Mutations in a helical minibinder against acylphosphatase

The binder covered a patch of acylphosphatase formed by two neighbouring loops and the start of a helix. This surface offered exposed backbone, a hydrophobic phenylalanine and methionine, and several charged side chains.

Target sequence: MSVRRYTFTVHGYVQGVFFRKYTQNSANALSISGFVRNLPNGNVGGEAEGSPDKLEEFRQKLEQGSDMSTVQKVEWDEIEARKEDEGQGYMKAMSSERFSIARSHR

Starting binder, 71 residues: SRRAWDRAVERMYETSIILDNEFAGDEKISKQAQKIIKRAVKVMRANDPAGAEELRRIRRELEKVLRDNPQ

Predicted complex (target, then binder):
């Protein structure tokens, strides 16, 4: 099964409502690798990598959003999947934490 | 009253913002907060001012999470 990778940006009332944790929980349930962070403009963004079927389910979770959130739009753009043997510090080296909540800007 | 309800809802969002900003990356704390928030959302969806006191009690539980985890 091939691996695909996407960048995503979620627009709406999505900060301060545990959206990043909801995203992490959704990703872990679907075996999706990547990260999510709060963006300075009030949106939420990140990257997701996994099987095509599970990525589509993950996208639907982003469209649904956390209990207190309001999701207005999800940008979803495919990018080149991470190569398995590209040295140390890649997602494979961090397999114990498949999907992380990354630090946001100040 | 409708006013008390509106304030209770507003306070829930204010507390959530603080906890999310400080503890989104902490598995235990964020999971605890999400359980409490799920209960609050059920009350908020009813949109019935008679539920304002219950919503305030739930918010106090969420605030206790903050007090128990100073940053």

The binder's first helix lay against the target's Q15–F18 loop and the adjoining R20, while its second ran past target K21 and F18 towards D67 and M68. All structures and binding changes described here came from computational predictions of each variant's interface, and none was measured.

Step 1. L19Y and A24W changed a leucine resting on target F18 and a loop alanine that grazed target R20, K21 and I101. For this variant, predicted affinity fell far below that of the starting design. The model could not place the binder reliably. Added aromatic bulk may have crowded the interface, though neither mutation was tested alone.

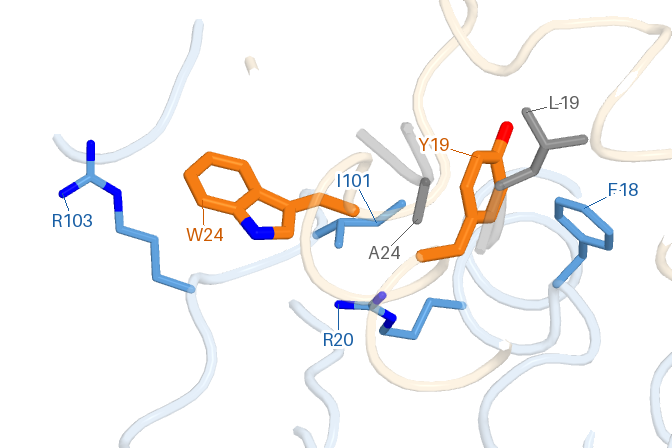
Binder mutations L19Y and A24W near target F18, R20, I101 and R103, with old side chains gray, new ones orange and target residues blue. Only one of the repeated predictions is pictured each time, with dashes for its possible hydrogen bonds; a bond that most other predictions lack is treated as absent in the text.

Step 2. S16E replaced a serine that hydrogen-bonded to the backbone of target G16 and touched target M68. The complex was predicted to bind much less tightly than the starting one. Its geometry was uncertain, but glutamate was probably too long for a position so close to the target's main chain.

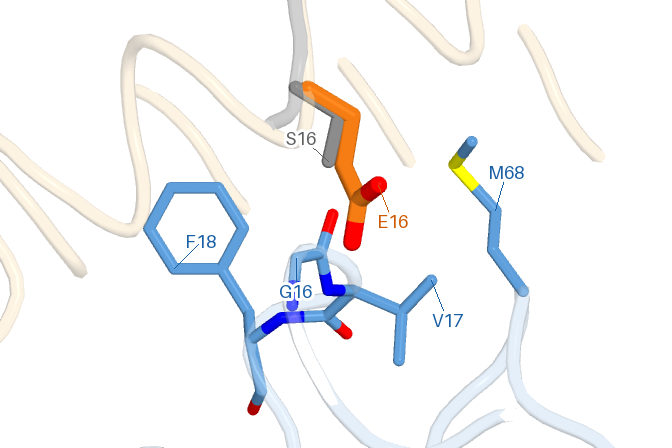
S16E laid onto the earlier design's pose, with target G16, V17, F18 and M68.

Step 3. D20I removed an aspartate that hydrogen-bonded to the backbone of target G16, V17 and F18 and formed a salt bridge with target R20. The starting design was expected to remain by far the better binder. No dependable pose emerged. A carboxylate suits a loop lined with backbone amides, and isoleucine presumably left those groups without a partner.

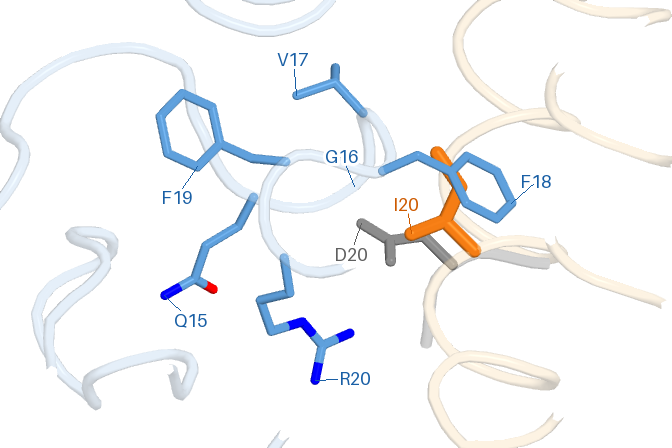
D20I laid onto the earlier design's pose, with target residues Q15 to R20.

Step 4. E10R and A24V altered a glutamate with no consistent target contact and the alanine near target R20, K21 and I101. With both in place, modelled binding rose, and this variant became the current lead. R10 found no regular partner, while V24 lightly touched the alanine's neighbours and target F18. Binder S16, I17 and Q34 gained packing against target G16, Q15 and M68, respectively, and binder Y13 lost its hold on target V17 and M68. Valine may have filled the rim better, but the two mutations' effects could not be separated.

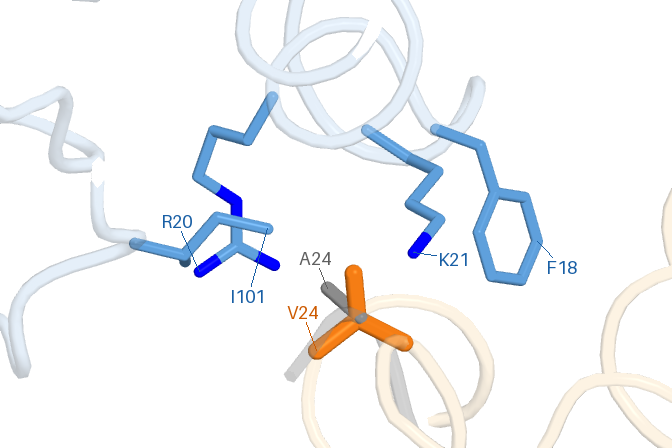
A24V beside target F18, R20, K21 and I101.

Step 5. S16A and I17V trimmed the serine bonded to target G16 and an isoleucine lying against target Q15 and G16. Predicted affinity fell sharply relative to the current lead. The binder had no trustworthy placement. Losing the hydroxyl, the isoleucine's extra carbon or both could have loosened the fit against the loop.

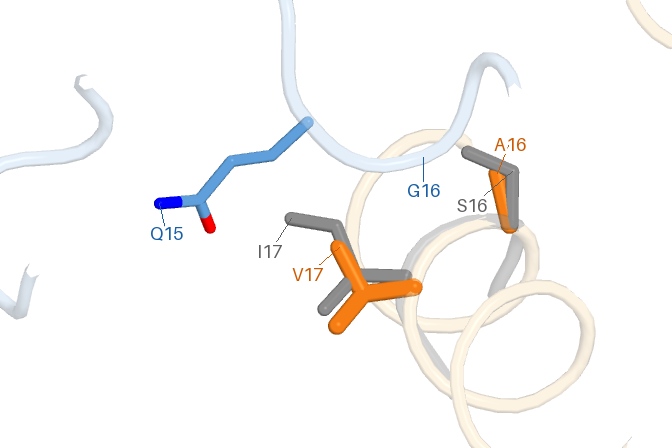
S16A and I17V with target Q15 and G16.

Step 6. N21D put a charge on a side chain that hydrogen-bonded to target R20 and N38. The complex was computed to bind less tightly than that of the current lead. D21 formed a salt bridge with target R20, kept the bond to target N38 and made a backbone hydrogen bond to target R103. These apparently favorable contacts did not explain the loss.

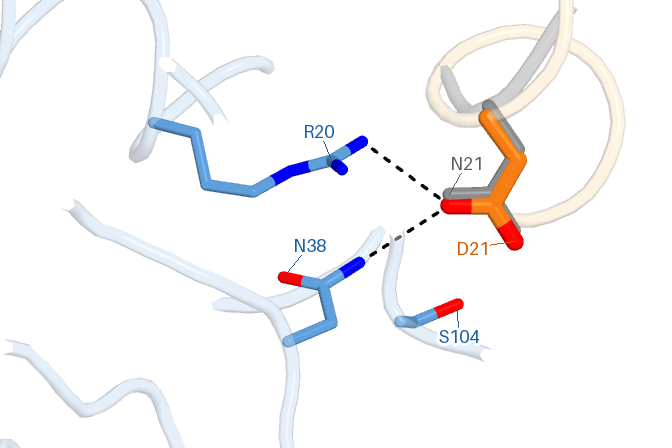
N21D with target R20, N38 and S104.

Step 7. Y13K replaced the binder's tyrosine, which by then leaned only on the target's own Y13. The variant was predicted to outperform the current lead, and K13 was carried forward with R10 and V24. The lysine lay against the same target ring. Its aliphatic stem and positive tip can both suit an aromatic face, although the unchanged partner left the reason for the gain uncertain.

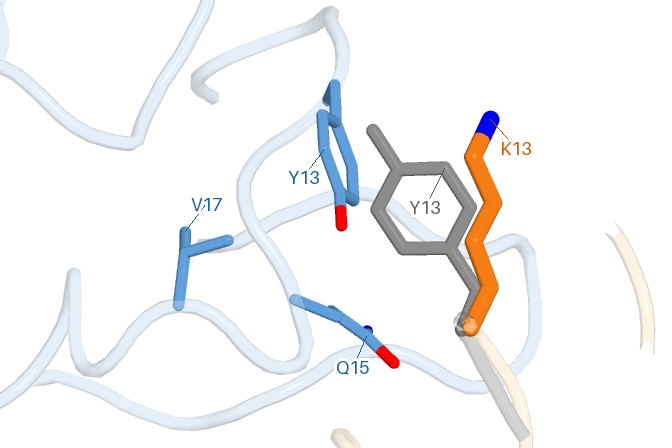
Binder Y13K with target Y13, Q15 and V17.

Step 8. N21D was tried again, now alongside K13, with the asparagine still bonded to target R20 and N38. Binding held roughly steady in the model, and the current lead kept N21. The aspartate paired with target R20 but lost target N38. In neither background did the salt bridge bring a net gain, perhaps because removing water from the charges offset their attraction.

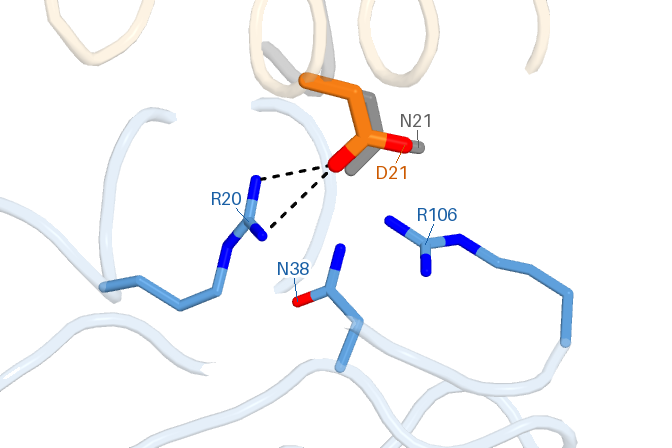
N21D with target R20, N38 and R106.

Step 9. F23Q exchanged a phenylalanine that only brushed target F18 for a polar residue. Predicted affinity dropped far below that of the current lead. Q23 grazed target I101, and binder R45 gained a bond to the backbone of target M68. However, binder S30 and A33 came off target F18, and binder N21 lost target N38. The ring may have braced the two binder helices around target F18.

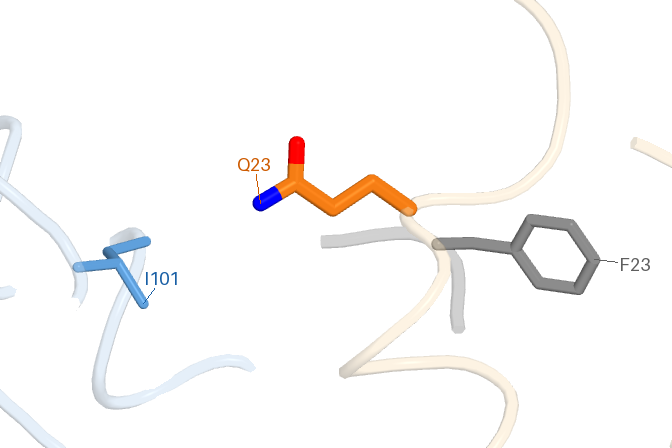
F23Q with target I101.

Step 10. I37L changed the branching of a side chain seated against target V17, F18 and M68. The complex was expected to bind about as tightly as that of the current lead, which retained I37. Leucine kept only the F18 contact, suggesting that hydrophobic cover of that target ring mattered more here than exact shape.

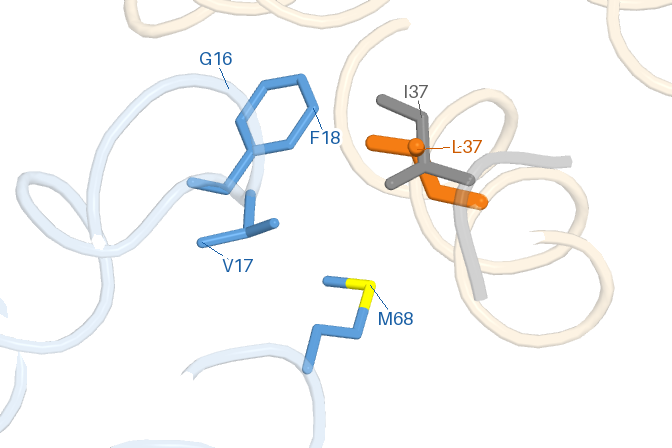
I37L with target G16, V17, F18 and M68.

Step 11. S30P placed proline in the second helix, where serine had rested on target F18. The current lead was predicted to stay the better binder. P30 made no lasting target contact. Binder A33 and Q34 lost target F18 as binder L19 and I29 picked it up, and binder N21 lost target N38. Proline, which lacks the amide hydrogen needed within a helix, probably shifted this segment.

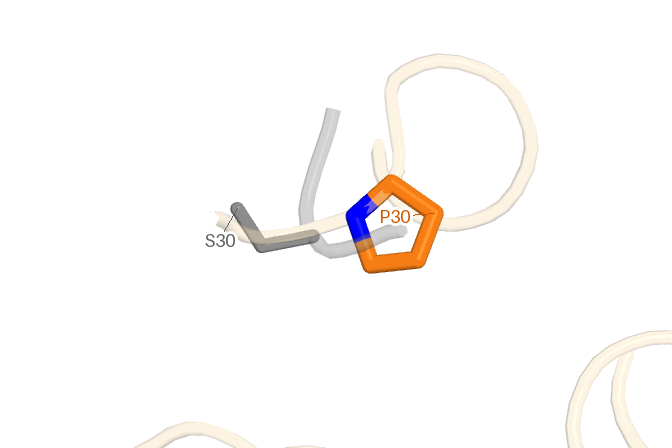
S30P with the old binder laid onto the new pose and no target residue near enough to draw.

Step 12. L19E and Q34R introduced charges at a leucine skimming target F18 and a glutamine lying across target F18 and M68. When the pair was tried, modelled binding dropped steeply. No reliable arrangement was found. Charge beside this hydrophobic patch was a plausible cause, though either mutation could have been responsible.

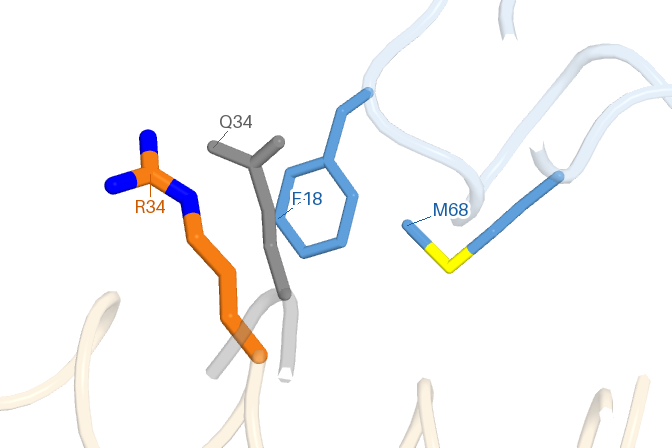
Q34R with target F18 and M68.

Step 13. D20N substituted an amide for the carboxylate that held the target's G16–F18 backbone and R20. For this variant, computed affinity fell far short of the current lead's. The pose was again unresolved. Since asparagine nearly preserves the shape, this result and D20I together suggested that the site needed the charged, hydrogen-bond-accepting carboxylate itself.

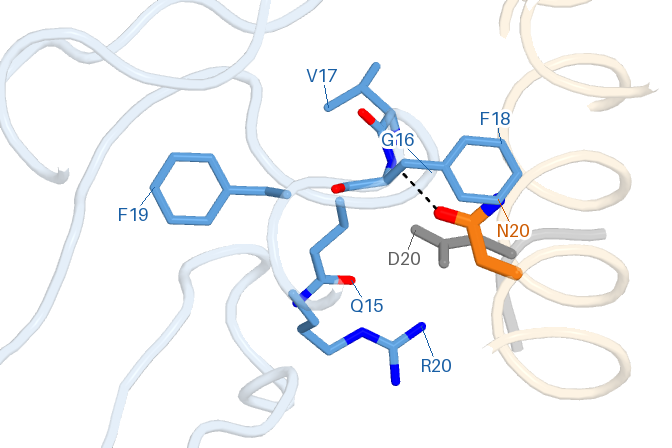
D20N with target residues Q15 to R20.

Step 14. F23L put a smaller hydrophobic residue in place of the ring at the edge of target F18. The complex was predicted to bind far less tightly than that of the current lead. L23 had no persistent target contact, binder N21 lost target N38, and binder V41 lost target M68. As with glutamine, the effects reached other positions, consistent with a structural role for phenylalanine that hydrophobicity alone could not fill.

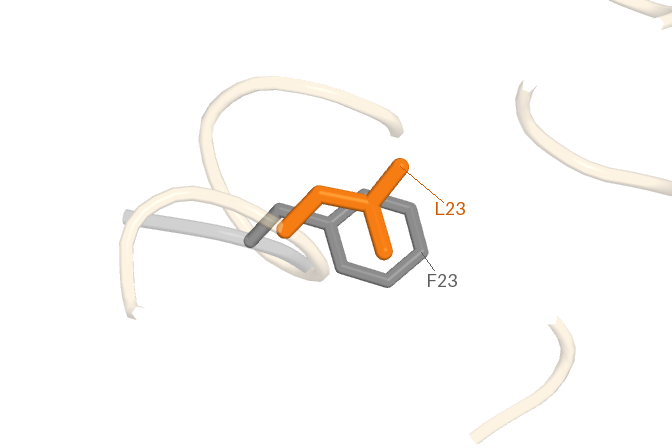
F23L, with no target residue close enough to be shown.

Step 15. S16H and K38Y replaced the serine on target G16 and a lysine that paired with target D67 while lying along target M68. The current lead was expected to remain much the stronger binder. The variant could not be positioned with confidence. Histidine may have crowded the loop, and tyrosine could not form the salt bridge, but their shares of the loss were unknown.

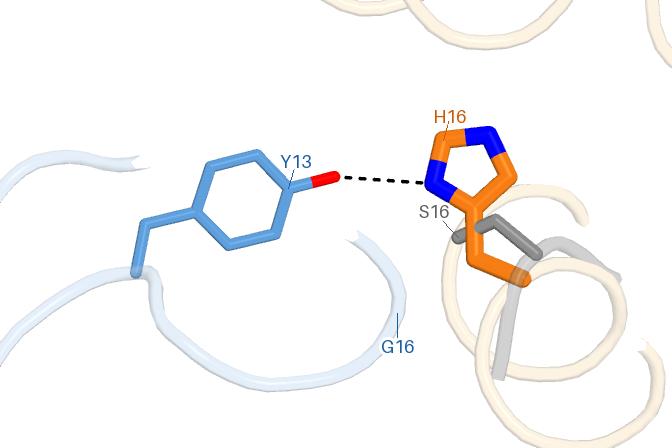
S16H with target Y13 and G16.

Step 16. E27L and R45E changed a glutamate in slight contact with target K21 and an arginine hydrogen-bonded to the backbone of target D67 and S69. With these mutations, binding dropped heavily in the model. No convincing pose remained. Glutamate cannot donate hydrogen bonds as arginine does and might have repelled target D67, although E27L could also have contributed.

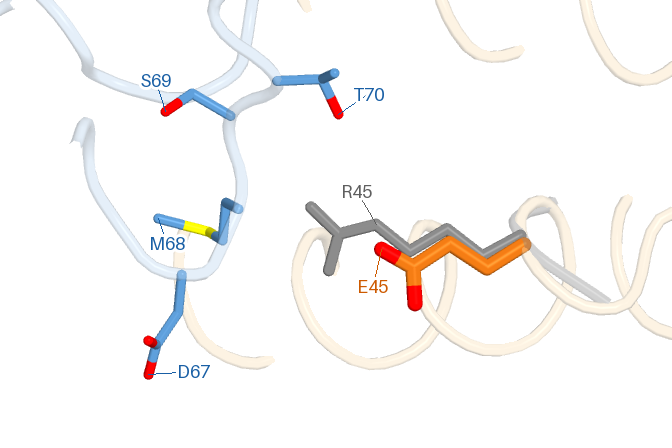
R45E laid onto the earlier design's pose, with target D67, M68, S69 and T70.

Step 17. I17N put a polar residue where isoleucine covered target Q15 and G16. Predicted affinity fell a long way relative to the current lead. N17 hydrogen-bonded to the backbone of target G16 but gave up the packing, apparently a poor exchange on this part of the loop.

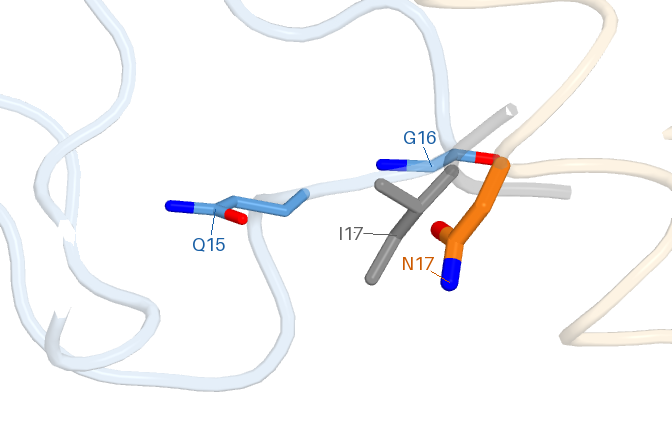
I17N with target Q15 and G16.

Step 18. S30G removed the serine side chain that sat against target F18. The complex was predicted to bind more tightly than that of the current lead, and the mutation was kept. G30 made only glancing contact with the ring, while binder V24 settled against target K21. The extra room may have let the binder's loop seat more closely.

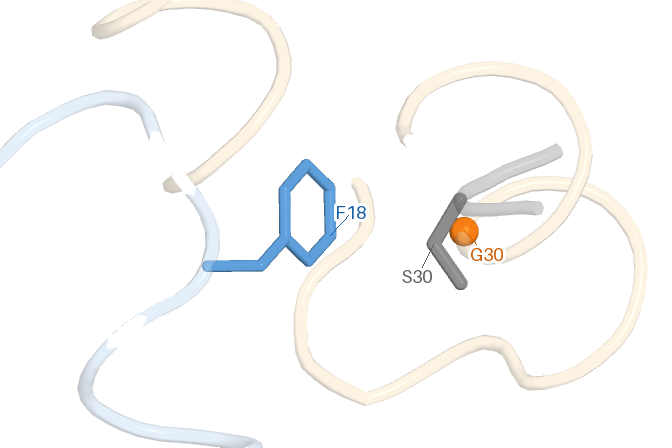
S30G with target F18.

The best design overall was the step 18 variant, carrying E10R, Y13K, A24V and S30G. It was predicted to bind far better than the starting design, and its interface was modelled with confidence.

Final binder: SRRAWDRAVRRMKETSIILDNEFVGDEKIGKQAQKIIKRAVKVMRANDPAGAEELRRIRRELEKVLRDNPQ

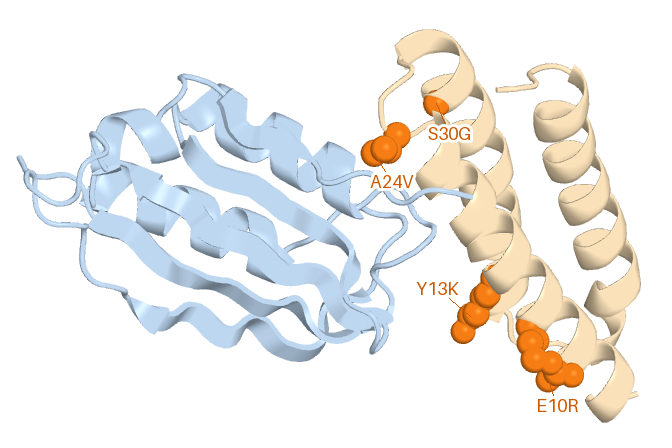
The whole final complex, with the target pale blue, the binder pale orange and side chains that differ from the start as orange spheres.

Taken together, the predictions favored a binder anchored on the backbone of the target's Q15–F18 loop. Binder D20 supplied the carboxylate for that loop and for target R20, and neither asparagine nor isoleucine could replace it. Beside it, binder I17 provided hydrophobic packing and S16 a small hydrogen-bonding side chain. Every replacement of S16 fared badly, though only glutamate was tested alone.

Around target F18 and M68, the favored design packed binder A33, Q34, I37 and V41, with leucine tolerated at 37. Its basic K38 and R45 met target D67 and the nearby backbone, although the evidence for needing them came only from paired mutations. At the binder's edges, the predictions preferred lysine to tyrosine at 13 and glycine to serine at 30, and they favored valine at 24 in company with R10. Binder F23 mattered despite hardly touching the target. The changes to avoid were losing that ring, proline at 30, asparagine at 17 and, less certainly, aromatic bulk at 19 and 24 or new charges at 19 and 34. An added salt bridge from position 21 offered no predicted advantage over the neutral asparagine.